# A helical minibinder against a bacterial CENP-V/GFA domain protein

The starting design was a 70-residue minibinder that lay with its first helix across the target, a bacterial CENP-V/GFA domain-containing protein. All structures and outcomes described here were computed by a prediction model, not measured.

Target: MPQKYIGSCHCGAVAFETELDTASCITCNCSMCGRAGTVLSFVPENAFHLQKGADELTDYLFHKEHIHHVFCQTCGIKPFAYAKGENGETTYAVNLRCLENLDIDSLTPQKVDGKSY

Starting design: GSSSDAFTLEILALALEFLKLEMEEEAELLKNDPDVTEEEYEEFMEEVEETIENMRELIREMREAAAAAG

A model of the two together, with the target as the first chain:
């Protein structure tokens, strides 16, 4: 059942609200996710609201610039990423490590092998 | 109807769609990696394309199931 969460980077310059169900979360061993150490849940655009810090984010785009990998420019935390799907709607990948009042160690993320064979 | 079940399936479909984009990013990194031979890249791309198609099919099935659950 989805619940409302508040999240932020470490220094607090970037803050957001989201509705998500932490039972549906993943870790990924792809080059970006592995280095960022993120535990991800995915939400549609209407369930994600950036509350502060839009101008505090560094946006790392590479290749075809499909995924916006954003980081707090002050503390370096990756609070979320976003991309447009094939239907033109934006999906947010939320770093659950950034959510308030969530015991990250209580989660059992599904491990995704992002290194294709 | 059972909105939480439908919401969960839709969230999983969104996750797969995003992961598909991440796999495409990984493929582009390998394309430009000087340590990867053309044969290794082509084998990797065949696996990526098959996986993406399977994910696309799964996304469609999950969205159909979410709509049926109401």
């Amino acid at each position: 059942m989805p619940q409302k969460y508040i999240g932020s980077c470490h220094c607090g310059a970037v803050a957001f609200e989201t509705e998500l169900d932490t039972a549906s979360c993943i870790t990924c061993n792809c080059s970006m996710c592995g280095r960022a150490g993120t535990v991800l849940s995915f939400v549609p655009e209407n369930a994600f609201h950036l509350q502060k810090g839009a101008d505090e984010l560094t946006d790392y785009l590479f290749h075809k610039e499909h995924i916006h990998h954003v980081f707090c420019q002050t503390c370096g935390i990756k609070p979320f990423a976003y991309a447009k799907g094939e239907n033109g709607e934006t999906t947010y990948a939320v770093n659950l490590r950034c959510l308030e009042n969530l015991d990250i160690d209580s989660l059992t993320p599904q491990k995704v092998d992002g290194k294709s064979y | 109807g059972s909105s939480s079940d439908a919401f969960t399936l839709e969230i999983l479909a969104l996750a797969l769609e995003f992961l598909k984009l991440e796999m495409e990013e990984e493929a582009e990194l390998l394309k430009n990696d000087p340590d990867v031979t053309e044969e290794e890249y082509e084998e990797f791309m065949e696996e990526v394309e098959e996986t993406i198609e399977n994910m696309r099919e799964l996304i469609r099935e999950m969205r159909e199931a979410a709509a049926a659950a109401g």

On that helix, binder Phe18 sat among target Phe42, Ile67, Ala81, Tyr82, Ala83, Thr91 and Ala93. Further along, binder Glu25 hydrogen-bonded to target His69, and binder Glu26 to target Ser31. The second helix reached target Tyr117 and Glu86. Each round made substitutions in the best design so far, called the working design.

## The central pocket and the target's tail

Round 1 combined F18L, E25D, E26F and E47Y, and predicted binding was weaker. The model could not place this variant reliably. Plausibly, leucine underfilled the pocket, while the shorter aspartate and nonpolar phenylalanine disrupted the glutamates' hydrogen bonds.

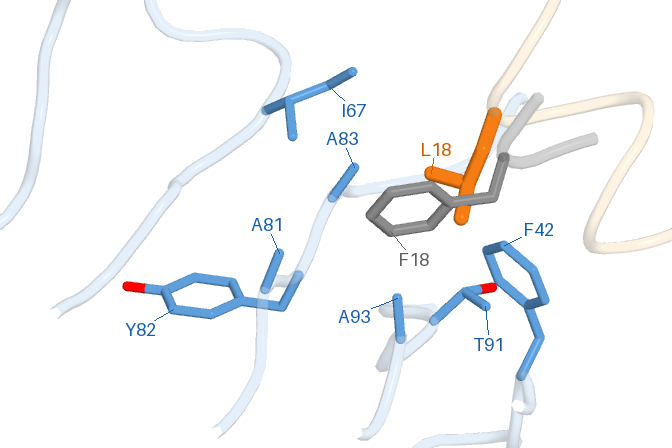
F18L near target Phe42, Ile67 and Tyr82, with the old side chain gray, the new one orange and target residues blue. In every panel, a dashed line is a polar contact in that particular model; the description keeps to bonds found in a majority of the models.

Round 2, with F7Y and F44H, came out ahead in the prediction and became the working design. Binder Tyr7 kept the contact with target Pro2. On the second helix, Phe44 had only grazed the target's tail, whereas His44 lay against target Tyr117 and hydrogen-bonded to its backbone. A ring with polar nitrogens may suit this spot, though the substitutions were not separated.

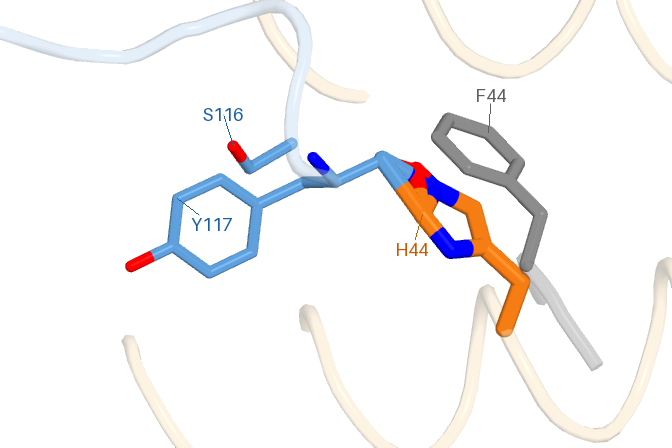
F44H beside target Ser116 and Tyr117.

Round 3 paired L19F with E26N, and predicted affinity was lower. No dependable pose emerged. Binder Leu19 had touched target Ile26, Phe42 and Val112, where a rigid ring might fit poorly, and asparagine may have been too short to reach target Ser31.

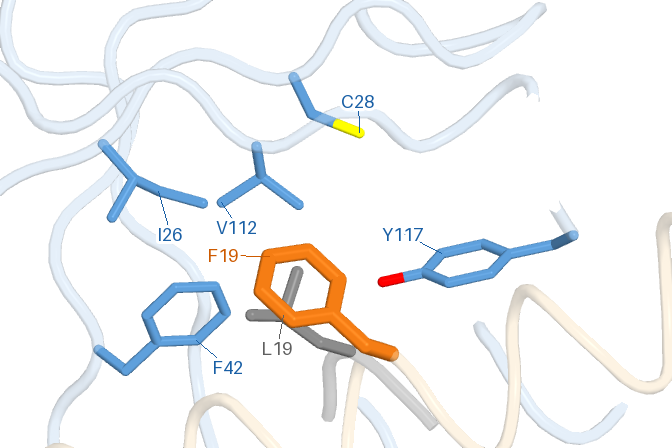
L19F with target Ile26, Phe42 and Val112.

Round 4 introduced Y7L, L21Y, E25K and T51D, and fell far behind in the prediction, with its placement uncertain. Binder Leu21 had rested against target His66 and Ile67, and Thr51 against target Tyr117. Reversing the charge opposite target His69 was one possible cause among several.

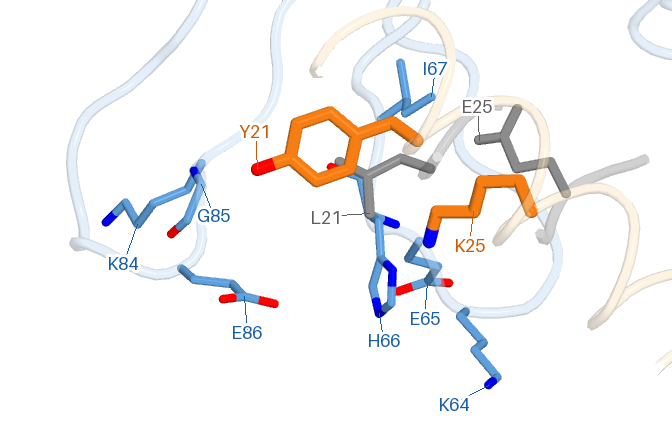
E25K and L21Y overlaid on the earlier pose, near target Lys64, His66 and Ile67.

## The middle of the first helix and its flanks

Round 5 tried M23F and E28D, leaving predicted binding about the same. Binder Phe23 traded methionine's contact with target Tyr117 for Val112 and Gly114, while Asp28 added a hydrogen bond to target His63. The new contacts brought no net gain, and neither substitution was kept.

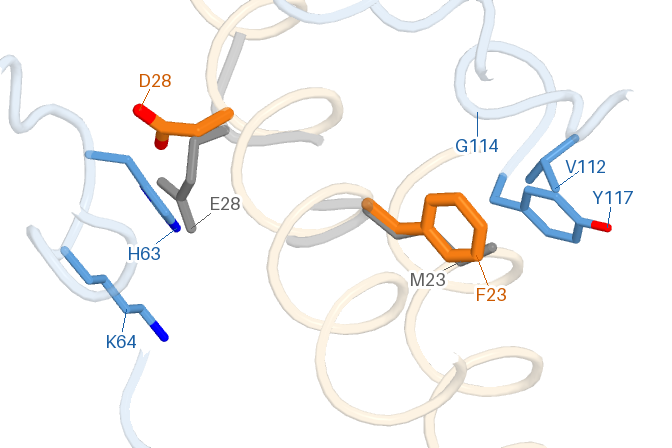
M23F and E28D with target His63, Val112, Gly114 and Tyr117.

In round 6, E22M and M23I gave stronger predicted binding, and both were carried forward. Binder Glu22 had lain against target Ile67; Met22 reached target Cys28 instead. Ile23 retained the contact with target Tyr117. Replacing a charge with a flexible nonpolar chain probably suited these hydrophobic surroundings, although isoleucine may also have contributed.

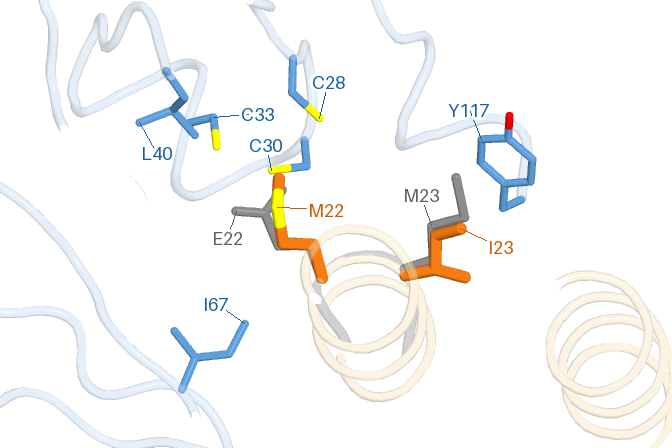
E22M and M23I near target Cys28, Ile67 and Tyr117.

Round 7 brought together F18L, L19E, E26S and R56K, and predicted affinity was much lower. The pose was too uncertain to read. The substitutions shrank the pocket residue, put a charge where leucine had met target Val112, and shortened the partner of target Ser31, so the blame could not be assigned.

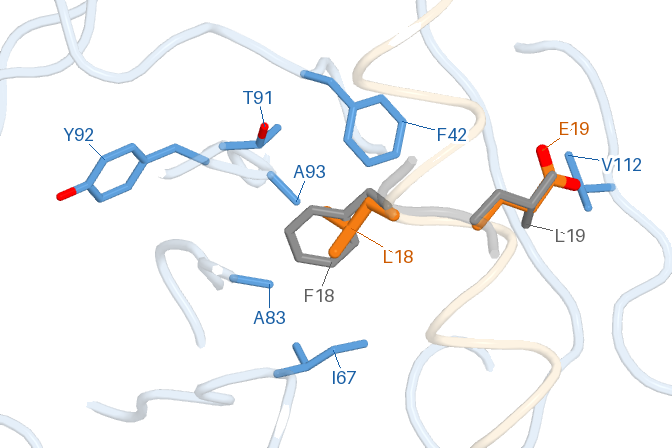
F18L and L19E with target Phe42, Ile67 and Val112.

With F18D, K20R, E25D and L29R, round 8 came out far behind in the prediction. Again the model settled on no trustworthy arrangement. Burying aspartate in a largely nonpolar pocket would be costly, and that may have outweighed the changes opposite target Glu86, His69 and His63.

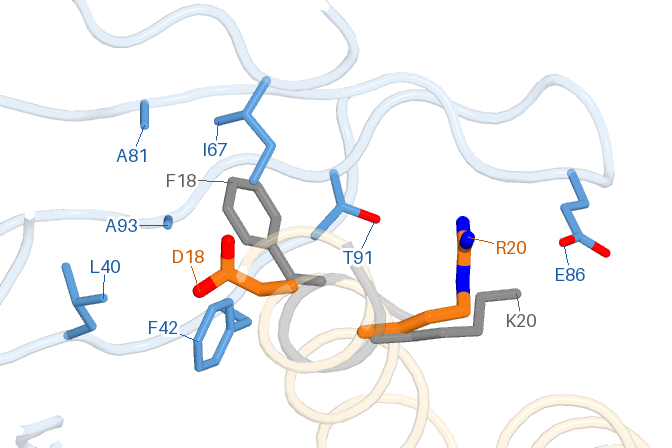
F18D and K20R overlaid on the earlier pose, near target Phe42, Ile67 and Glu86.

Round 9 tested S4M and E28L; predicted affinity was essentially unchanged. Binder position 4, in the opening loop, made no lasting target contact either way. Leu28 kept the contact with target His63 and added Lys64, whose long side chain offers nonpolar surface. The working design stayed as it was.

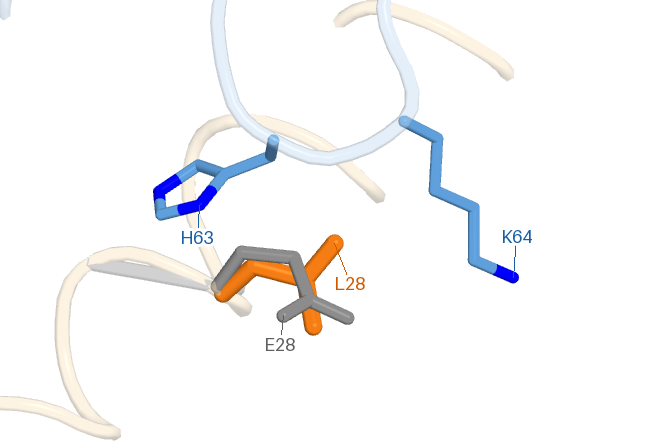
E28L beside target His63 and Lys64.

Predicted binding for round 10, L21K with E25H, was weaker. Binder Lys21 left target His66, stayed on Ile67, and gained Ala83 and a hydrogen bond to the Lys84 backbone. His25 touched only target Phe62, losing Ile67 and the hydrogen bond to His69. The new bond apparently did not compensate for what was lost.

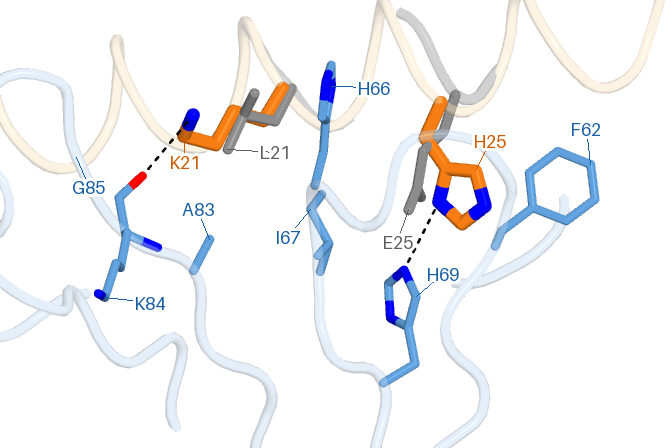
L21K and E25H with target Phe62, Ile67, His69 and Lys84.

## The target's strands around Phe42

Round 11 made I11E and F18L, and predicted binding was much weaker. Binder position 11 only brushed the target before and after. Leu18 still met target Phe42, Ile67, Ala83 and Thr91 but no longer reached Ala81, Tyr82 or Ala93. This suggested that the pocket needed the full aromatic ring, though the added charge at 11 could also have mattered.

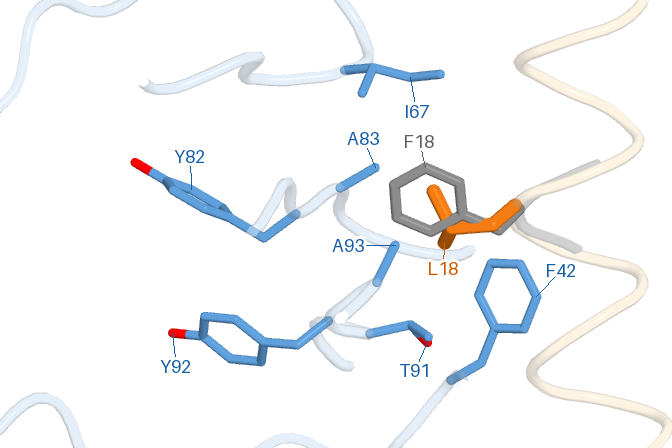
F18L among target Phe42, Ile67, Tyr82 and Ala93.

Round 12, carrying F18T, L21I, E26Q and L29I, also finished far behind in the prediction. Binder Thr18 retained only target Phe42. Gln26 kept the hydrogen bond to the target's Ser31 backbone but lost the one to its side chain. Ile21 preserved leucine's contacts, while Ile29 left target His63. The largely vacated pocket seemed the likeliest cause.

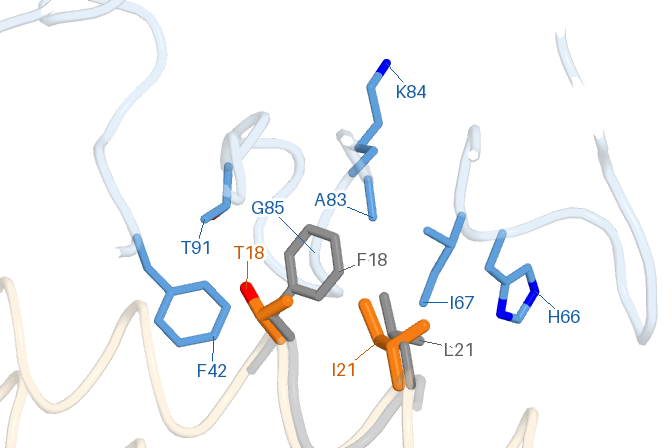
F18T and L21I with target Phe42, His66 and Ile67.

A15Q and E46R, in round 13, made no real difference to predicted affinity and were set aside. Binder Gln15 touched target Phe42 just as alanine had, suggesting room for a longer chain. Position 46, on the second helix, stayed clear of the target.

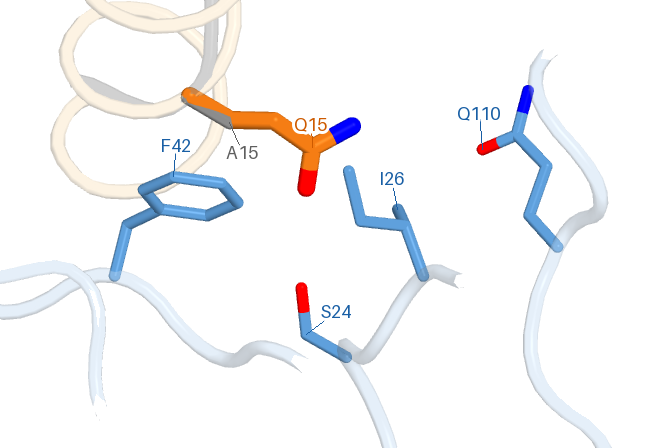
A15Q near target Ser24, Ile26, Phe42 and Gln110.

Round 14 joined S4M and A15Q with E49Y and T51I. Predicted affinity was higher, and this became the working design. On the second helix, Tyr49 formed a hydrogen bond to target Lys64 where glutamate had made no steady contact, and Ile51 offered target Tyr117 a more hydrophobic neighbor than threonine. Binder Glu24 also gained a salt bridge to Lys64. Since S4M and A15Q had appeared in neutral rounds, the second-helix pair was the likelier source, without being isolated.

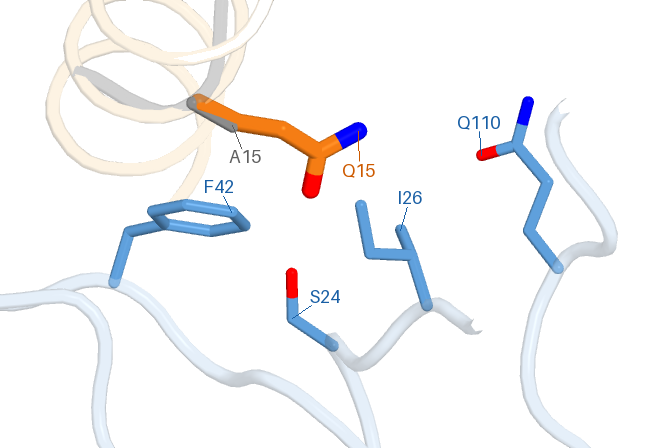
A15Q with target Ile26, Phe42 and Gln110.

Round 15 substituted L14V and E24I, and came out level in the prediction. Binder Val14 kept target Val43, Pro44 and Thr91 and added Phe42, while Ile24 gave up the salt bridge to target Lys64. Either that bridge mattered little or the effects cancelled. Neither change was kept.

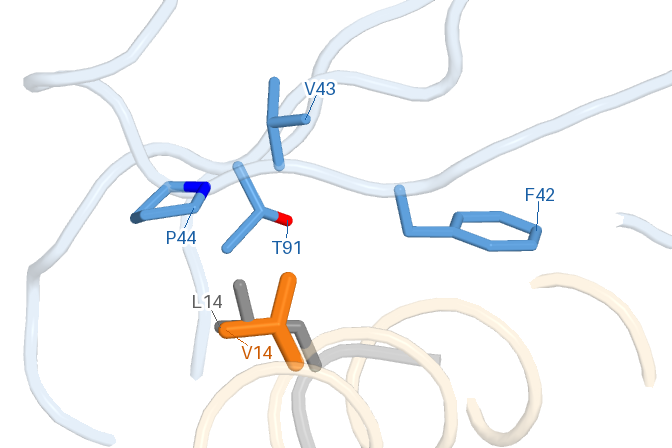
L14V against target Phe42, Val43, Pro44 and Thr91.

## The target's loops

In round 16, L29F and R56W left predicted binding weaker. Binder Phe29 shifted from target Phe62 to Ser31. Trp56 still touched target Glu86 but could not replace arginine's salt bridge, and the bridge from binder Glu24 to target Lys64 also disappeared. The rings may have displaced better-matched contacts.

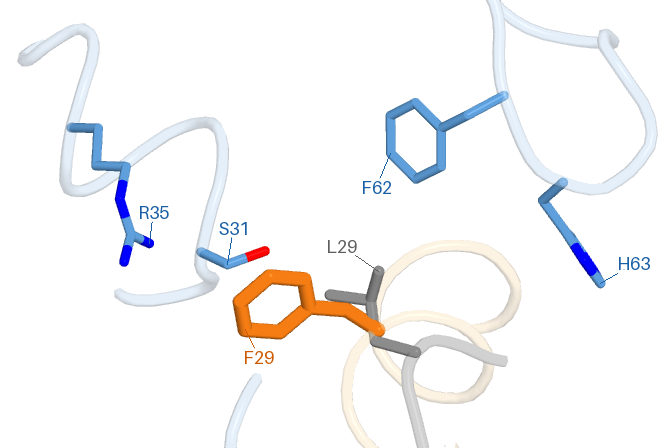
L29F near target Ser31, Phe62 and His63.

Round 17 paired K20A with E28L, came out ahead in the prediction, and was adopted. Binder Ala20 dropped lysine's salt bridge to target Glu86, and Leu28 swapped a salt bridge to target Lys64 for nonpolar contact while staying on His63. Binder Glu17 gained a hydrogen bond to the Glu86 backbone, but that had also appeared in round 16. E28L had been in a neutral round earlier, so K20A or the changed background may have mattered; the contacts did not clearly explain the gain.

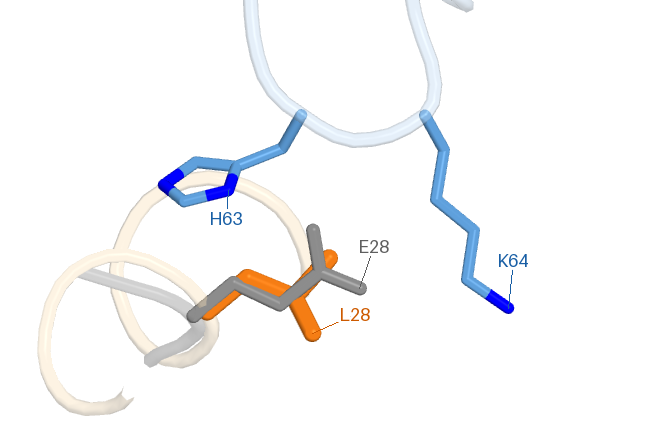
E28L with target His63 and Lys64.

After N32E and N54E in round 18, predicted affinity held steady, as did the working design. Binder position 32, late in the first helix, only skimmed target His63, and position 54 remained out of contact, so the new charges had little to act on.

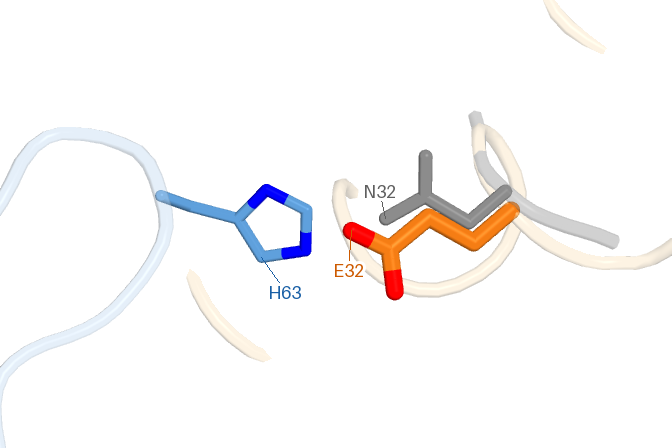
N32E near target His63.

Round 19 made Q15I and E26V, and predicted binding was much weaker. Binder Ile15 still met target Phe42. Val26 stayed against target Cys30 but lost both hydrogen bonds to Ser31. Because position 15 had accepted both alanine and glutamine, the missing carboxylate at 26 was the more probable cause.

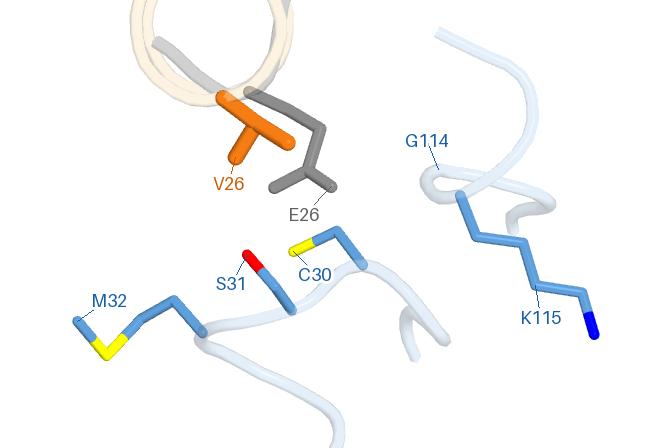
E26V beside target Cys30, Ser31 and Lys115.

## What the target wants

The best design came from round 17 and carried S4M, F7Y, A15Q, K20A, E22M, M23I, E28L, F44H, E49Y and T51I. Its predicted binding was far stronger than the starting design's, and its interface was modelled with confidence.

Final design: GSSMDAYTLEILALQLEFLALMIEEEALLLKNDPDVTEEEYEEHMEEVYEIIENMRELIREMREAAAAAG

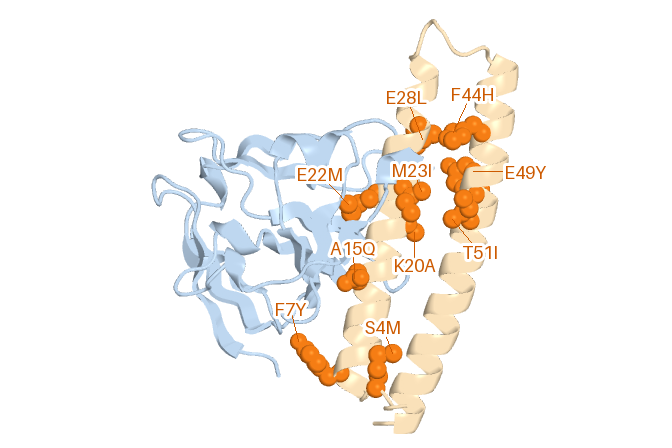
The final complex, with the target pale blue, the binder pale orange and side chains that differ from the start as orange spheres.

The predictions favored a first helix anchored by Phe18 in the pocket around target Phe42 and Ile67, with Glu25 bonded to target His69 and Glu26 to target Ser31. Every variant replacing one of these fell behind, although none changed it alone.

Around those anchors, the predictions favored nonpolar binder side chains: Leu14 by target Pro44, Leu19 by Val112, Leu21 and Met22 by Ile67, and Leu28 and Leu29 by His63. Binder Ile23, His44 and Ile51 gathered around target Tyr117, with the histidine supplying a hydrogen bond to its backbone. Binder Arg56 kept its salt bridge to target Glu86, while those from positions 20, 24 and 28 appeared dispensable.

The changes to avoid, on these predictions, were a smaller or charged residue at binder position 18, loss of glutamate's reach and charge at 25 or 26, and, less certainly, bulky rings at 19, 29 or 56.